Scientist: The target is the energy transducer TonB from a Flavobacteriales bacterium, with this sequence: MIGSARDLALIIVMGHGIGFSGCFGQVGTDTSGLGNGALLVDPIVPAEFPGGEAAMFCFIDSLVDRQLLEDLDDEGTSYAQFLINTTGVLTEISILNPSHPILDNELVRLIRLMPPWTPAMVDGKAIALRYNLPLRVPYTNRCID

The starting minibinder is: MKKKKTYKVYVRLYDLDTKKDIIIYGTFFDEEELEDFLEILEKMIEKLKKKGIIPRGIVIYIQ

This is the structural model for those sequences.
């Protein structure tokens, strides 16, 4: 039996569209019940960069220091976590499992340049949410337009 | 038209002291990023349990 996070039941919703966005999921740590279609009582609308996720990727693509990342000549991913409070302000920026200091610093820099987000919502009320964002080398553009 | 999959992870934890949920969310672009995050999450949850913060659930949504 593999350790704690992998012991959690994984509910995979194939995101083909309408009616499943933001609807989740099991409350609790018991993996035996999660695969049976239990739904969260309080569905969460996640926090969102102004203009949505696509706009966030265009923001990152436009500001990332490509030469810096190319000069690393390495493969890796940095993961940041930050708190989006109930007014949409980004705080408490941290790097999870630091291993790429130049990449880590670039990710923090990009997050600090972001405008306030739309906060996460439950039942029409703003809640704080911890958002996780990767930055990977070799870097690939994600802005679609 | 083929669209590259994204993995959206929702994690709900509960703080026994404040009696409030802690919501963790992430978007990942391939299985490697997802697996890296889940491994990081495992270590984070173990540390948080020592502080009275227990896991309530995890949902992974593919889009």
């Amino acid at each position: 039996m593999i350790g704690s996070a992998r012991d959690l039941a994984l509910i995979i919703v194939m995101g083909h569209g309408i009616g499943f966005s933001g609807c989740f999921g099991q409350v609790g740590t018991d993996t035996s019940g999660l695969g049976n279609g239990a739904l969260l009582v309080d569905p969460i609308v996640p926090a969102e960069f102004p203009g949505g996720e696509a706009a966030m990727f265009c923001f990152i693509d436009s500001l990332v220091d490509r030469q810096l990342l190319e000069d690393l000549d390495d493969e890796g991913t940095s993961y940041a976590q930050f708190l989006i409070n109930t007014t949409g302000v980004l705080t408490e920026i941290s790097i999870l499992n630091p291993s790429h200091p130049i990449l880590d610093n670039e990710l923090v820099r990009l997050i600090r340049l972001m405008p306030p987000w739309t906060p996460a919502m439950v039942d029409g009320k703003a809640i704080a949410l911890r958002y996780n964002l990767p930055l990977r080398v070799p870097y690939t553009n994600r802005c679609i337009d | 038209m083929k669209k590259k999959k994204t993995y959206k992870v929702y994690v709900r934890l509960y703080d026994l002291d404040t009696k409030k949920d802690i919501i963790i969310y992430g978007t990942f672009f391939d299985e490697e990023e997802l697996e890296d995050f889940l491994e990081i999450l495992e270590k984070m949850i173990e540390k948080l349990k020592k502080k009275g913060i227990i896991p309530r659930g995890i949902v992974i949504y593919i889009q």

All structures and binding effects here are computed predictions, and none comes from a laboratory measurement.

How would K to Y at binder position 8 change the interaction with the target?

Colleague: It is predicted to weaken it. K8, on the first strand, forms a salt bridge with target E53. Tyrosine lies against E53 and hydrogen-bonds to it, but the binder shifts and its T27 loses a hydrogen bond to that same glutamate. The ring may disturb this polar patch. The starting design remains the running best.

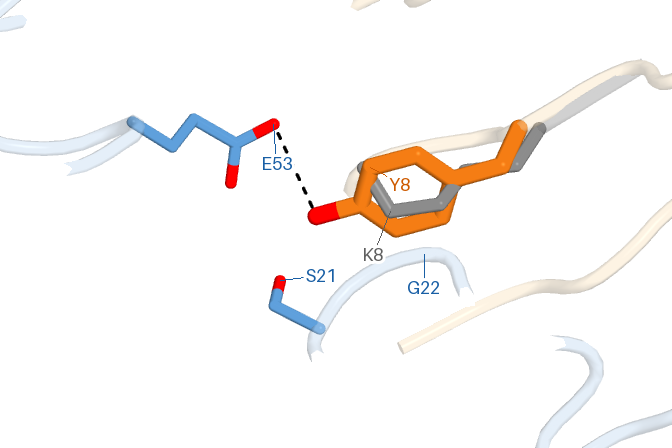
K to Y at position 8 near target S21, G22 and E53, with the old side chain gray, the new one orange and target residues blue. Throughout, dashed lines are the polar contacts of just the one model drawn; the discussion ignores those that don't recur across predictions.

Scientist: Tighter or looser binding after I to E at position 62?

Colleague: Neither, in the model. This third-strand isoleucine only grazes target V13, M14 and G15, and glutamate, in a shifted pose, only grazes target A5. There seems little to lose or gain here, and the change is dropped.

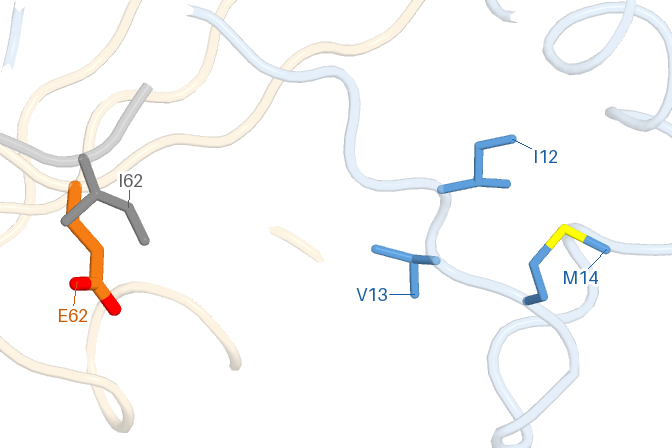
I to E at position 62, with target I12, V13 and M14.

Scientist: Does R to M at position 12 strengthen the binder's hold?

Colleague: No, predicted binding gets weaker, so arginine stays. From the first strand it brushes target L40, D42 and I44, while methionine makes no lasting contact and the pose moves. Attraction to the acidic D42 might matter, though such faint contacts hardly explain the loss.

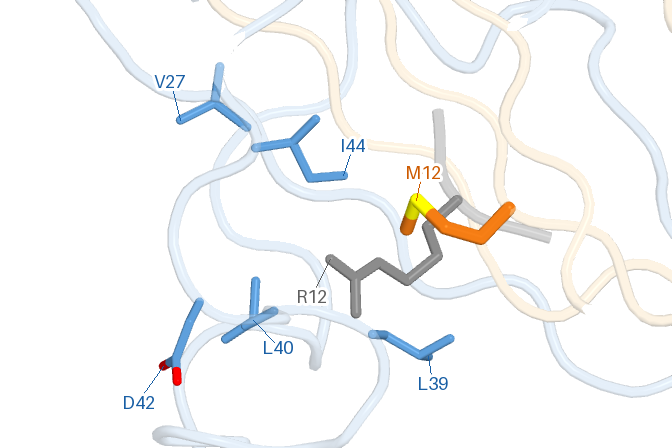
R to M at position 12, with target L40, D42 and I44.

Scientist: What would Y to W at position 10, with I to F at position 23, do to the interaction?

Colleague: They likely wouldn't change it. As the binder shifts, first-strand position 10 trades target F24 for I44, P46 and L129. Second-strand position 23 keeps target I44 and its backbone hydrogen bond to R130, but swaps L129 for I127. This looks like an even exchange of hydrophobic contacts, and the variant is set aside.

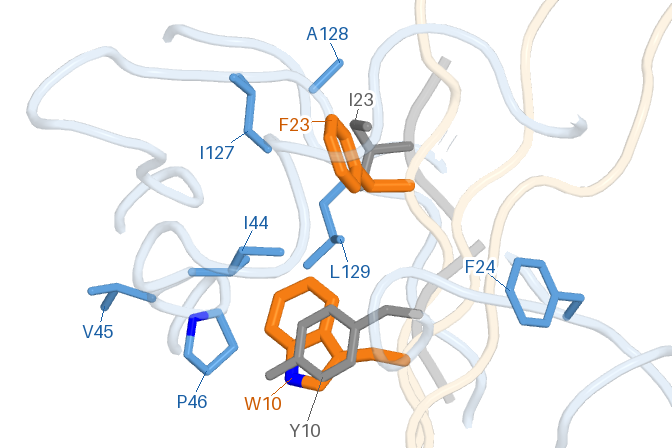
Y to W at position 10 and I to F at position 23, with target F24, I44, P46, I127 and L129.

Scientist: Is binding tighter or looser with F to V at position 28?

Colleague: Far looser, by prediction. The second-strand phenylalanine rests against target Y79 and P134, and valine holds neither. The pose shifts, costing binder Y25 a backbone hydrogen bond to target N132 and binder E32 its salt bridge to target R136. The large ring appears to anchor this region, and it stays.

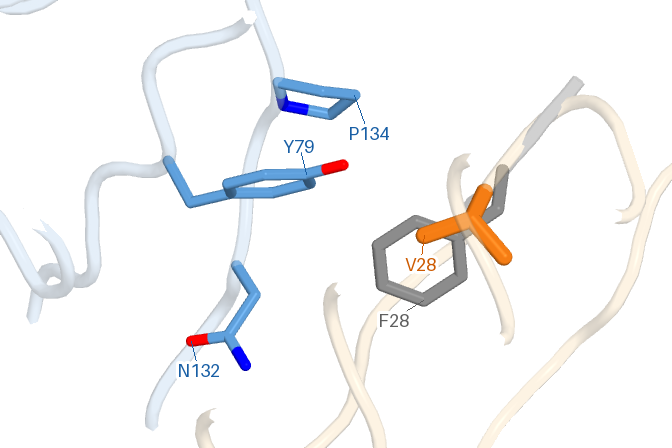
F to V at position 28, with target Y79, N132 and P134.

Scientist: Do F to L at position 29 and P to G at position 55 strengthen the hold?

Colleague: No, modelled binding weakens, and neither is kept. In the loop, leucine retains phenylalanine's contacts with target F57 and R142 but loses P134. Binder E32 also parts from target R136 as the pose moves. Third-strand position 55 has no stable contact either way, but glycine could loosen the fold, so either change may be responsible.

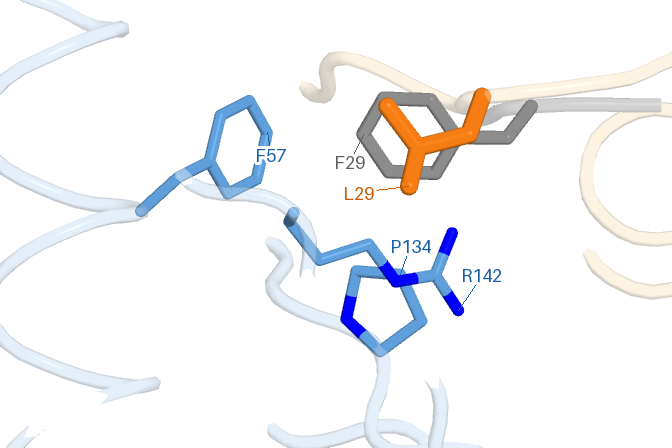
F to L at position 29, with target F57, P134 and R142.

Scientist: How would G to H at position 26 and F to Y at position 29 affect the interaction?

Colleague: They are expected to weaken it greatly, and no reliable bound arrangement emerges, so the new contacts are unknown. Second-strand G26 lightly touches target N132, while binder F29 sits against target F57, P134 and R142. Histidine may crowd the strand, or tyrosine's hydroxyl may fit poorly. The starting design is still the running best.

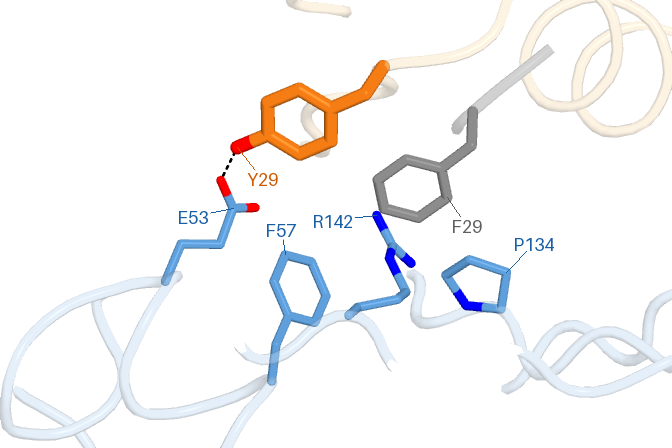
F to Y at position 29, with target E53, F57, P134 and R142.

Scientist: Tighter or looser after V to A at position 59?

Colleague: Tighter in the prediction, making this the running best. The third-strand valine leans on target F24, whereas alanine only skims target Q26, L40 and V41. As the pose shifts, binder I45 meets target F20 and binder I60 meets target V13. The smaller side chain may let the surfaces settle together differently.

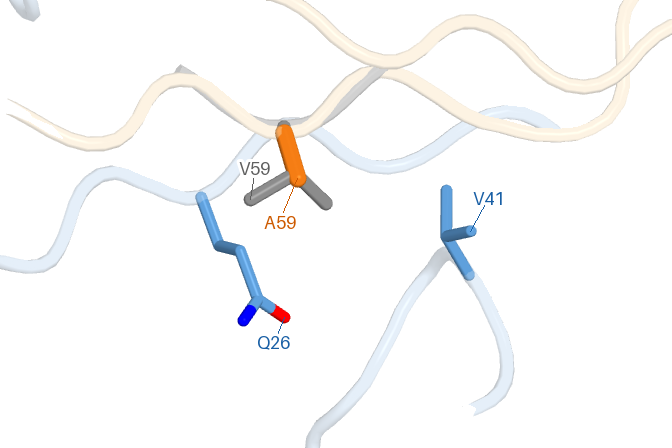
V to A at position 59, with the old binder laid onto the new pose and target Q26 and V41 drawn.

Scientist: Do E to L at position 31 and Y to F at position 61 improve the grip?

Colleague: No, computed binding stays roughly where it was. Helix position 31 touches target L8 either way. Third-strand position 61 loses target D30 and L34, while binder T27 gains hydrogen bonds to target Y131 and the N132 backbone. These effects may cancel, and neither change carries forward.

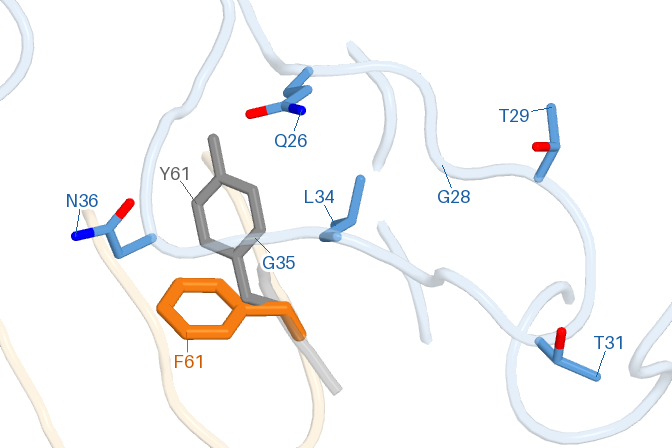
Y to F at position 61, with target T29, T31 and L34.

Scientist: How would F to Y at position 37 alter the interaction?

Colleague: It is predicted to strengthen it. This helix phenylalanine contacts target L96 and N132. Tyrosine lies against Y79 and N132 and hydrogen-bonds to N132, so its hydroxyl plausibly suits this partly polar surface. In the shifted pose, binder T27 bonds to target Y131, and binder E33 gains a backbone hydrogen bond with target Y79. The recent contacts of binder I45 and I60 disappear, as does binder Y25's extra backbone bond to N132. Y37 joins A59 in the running best.

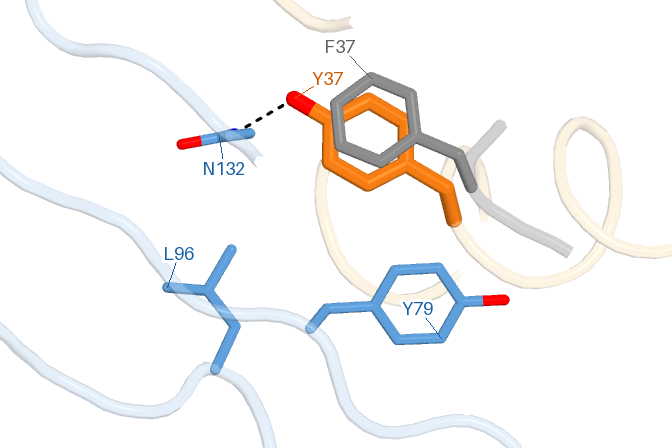
F to Y at position 37, with target Y79, L96 and N132.

Scientist: Tighter or looser with K to E at position 8 and I to A at position 60?

Colleague: Neither, as modelled, so both are dropped. Position 8 loses its salt bridge to target E53, and third-strand position 60 its backbone pairing with target I12. The pose moves, separating binder T27 from target Y131 and binder F29 from target F57 and P134. The contacts don't explain this tolerance, but it suggests the E53 salt bridge is dispensable.

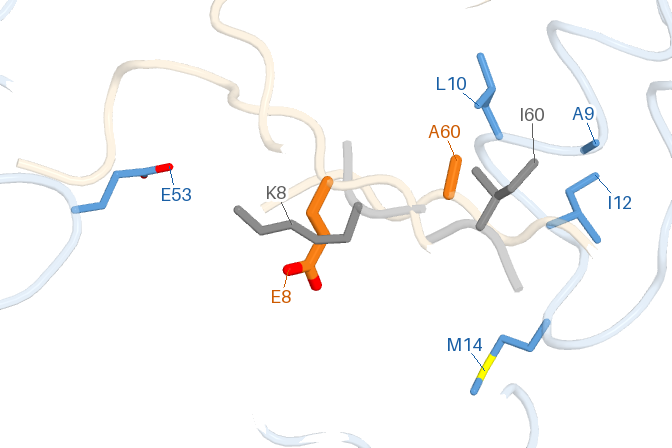
K to E at position 8 and I to A at position 60, with target A9, L10, I12 and E53.

Scientist: Does G to E at position 57 strengthen the hold?

Colleague: No, predicted binding is about level. On the third strand, glutamate rests on target L40, which glycine only brushes. With the shift, binder I62 reaches target L8, but binder E33 stops leaning on target R136. The trade seems to bring no advantage, and glycine stays.

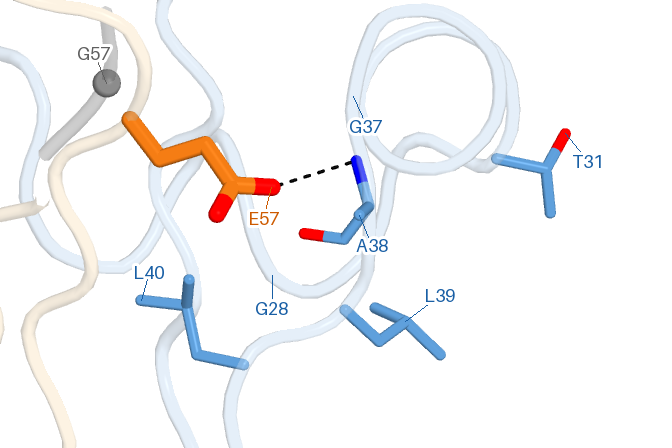
G to E at position 57, with target A38, L39 and L40.

Scientist: What would E to A at position 33 do to the interaction?

Colleague: It would be expected to weaken it. The helix glutamate lies along target P134 and R136. Alanine keeps only the backbone hydrogen bond with target Y79, and as the pose moves, binder D36 loses its hold on Y79. A long acidic side chain probably suits this arginine-rich patch, and E33 is retained.

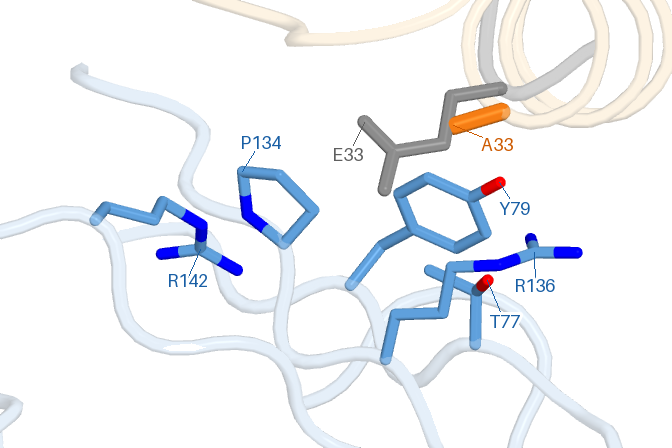
E to A at position 33, with target Y79, P134, R136 and R142.

Scientist: Tighter or looser after Y to W at position 10 together with I to V at position 40?

Colleague: Tighter, the model says, and both enter the running best. Position 10 moves from target L40, V41 and I44 to I44 and P46, a good surface for a broad ring. On the helix, valine keeps isoleucine's contacts with target Y79, L96 and N97.

The pose shifts too. Binder I24 meets target N132, T27 settles against target E53, and Y37 gains a backbone hydrogen bond with target Y79. Binder T27, F29 and E33 give up contacts with target Y131, P134 and R136, respectively. Neither change can take sole credit, especially as W10 brings no gain in the earlier pairing.

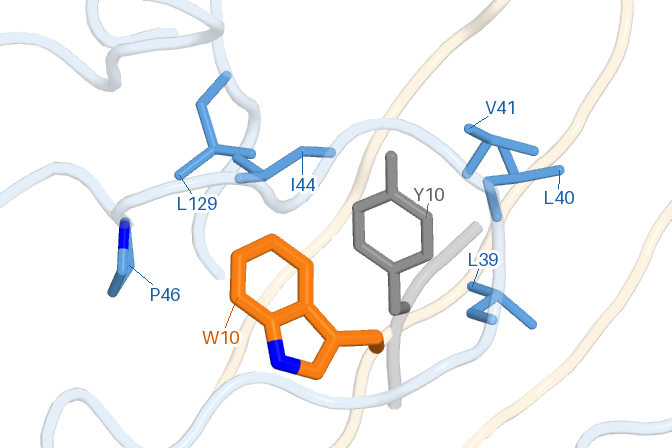
Y to W at position 10, with target L40, V41, I44 and P46.

Scientist: Does P to L at position 55 make the binder hold more firmly?

Colleague: No, expected binding hardly moves. Leucine reaches target M14 where proline has no lasting partner, and binder A59 and Y61 pick up target L40 and L8. Extra hydrophobic contact on the third strand seems to add little, so proline stays.

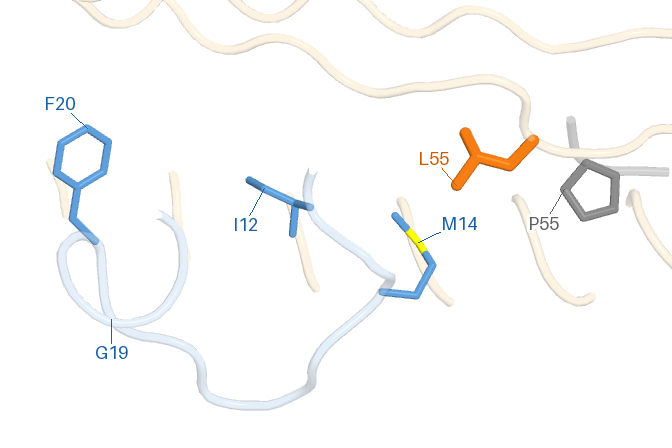
P to L at position 55, with target I12, M14 and F20.

Scientist: How would F to E at position 29 and Y to E at position 61 change the interaction?

Colleague: They likely wouldn't, and the running best stands. Position 29 exchanges ring contacts with target F57 and R142 for salt bridges to R136 and R142, while binder E33 loses its bridge to R142 in the shifted pose. Position 61 has no stable contact either way. Charge pairing may compensate for the missing ring.

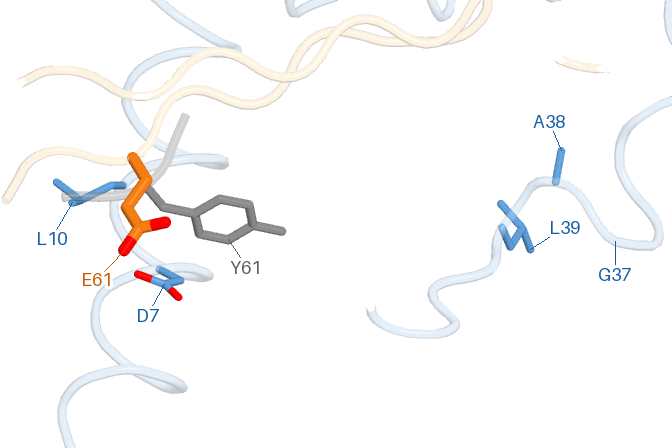
Y to E at position 61, with target D7, L10 and L39.

Scientist: Tighter or looser with T to P at position 6 and E to H at position 33?

Colleague: Looser, by prediction, so neither is kept. Histidine touches target R136 but loses glutamate's contacts with Y79 and P134 and its salt bridge to R142. Proline loses a faint contact with target E53 and could distort the first strand. As the pose moves, binder K8 and D30 lose salt bridges to target E53 and R136, and binder I24 leaves target N132. This fits a preference for glutamate at 33, though proline may contribute.

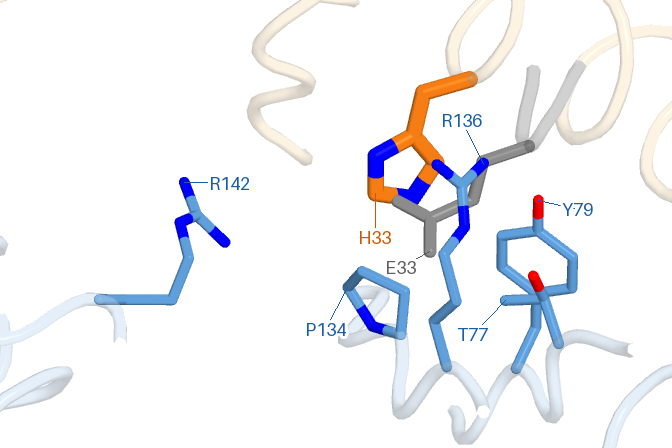
E to H at position 33, with target Y79, P134, R136 and R142.

Scientist: Which design is best overall?

Colleague: The one combining V to A at position 59, F to Y at position 37, Y to W at position 10 and I to V at position 40. It is predicted to bind far better than the start, with a confidently modelled interface. Its sequence is: MKKKKTYKVWVRLYDLDTKKDIIIYGTFFDEEELEDYLEVLEKMIEKLKKKGIIPRGIAIYIQ

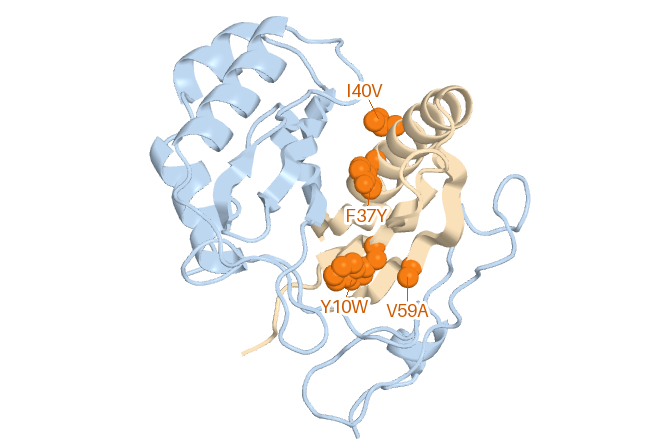
The whole final complex, with the target pale blue, the binder pale orange and side chains that differ from the start as orange spheres.

Scientist: What does this target want from a binder?

Colleague: The predictions favor a strand whose backbone pairs with target R130 and N132, here through binder I23 and Y25. Those side chains and binder W10 cover the hydrophobic patch of target I44, P46 and L129. Around target Y79, they favor a large ring at binder 28, a hydroxyl-bearing ring at 37 that reaches target N132, and an aliphatic residue at 40. Binder D30, E32 and especially E33 supply acidic partners for target R136 and R142, and position 29 accepts phenylalanine or, apparently, glutamate. Alanine is preferred to valine at 59, while the other third-strand changes bring no gain.

The predictions argue against shrinking F28, removing the acid at 33, placing tyrosine at 8 or methionine at 12, and combining histidine at 26 with tyrosine at 29.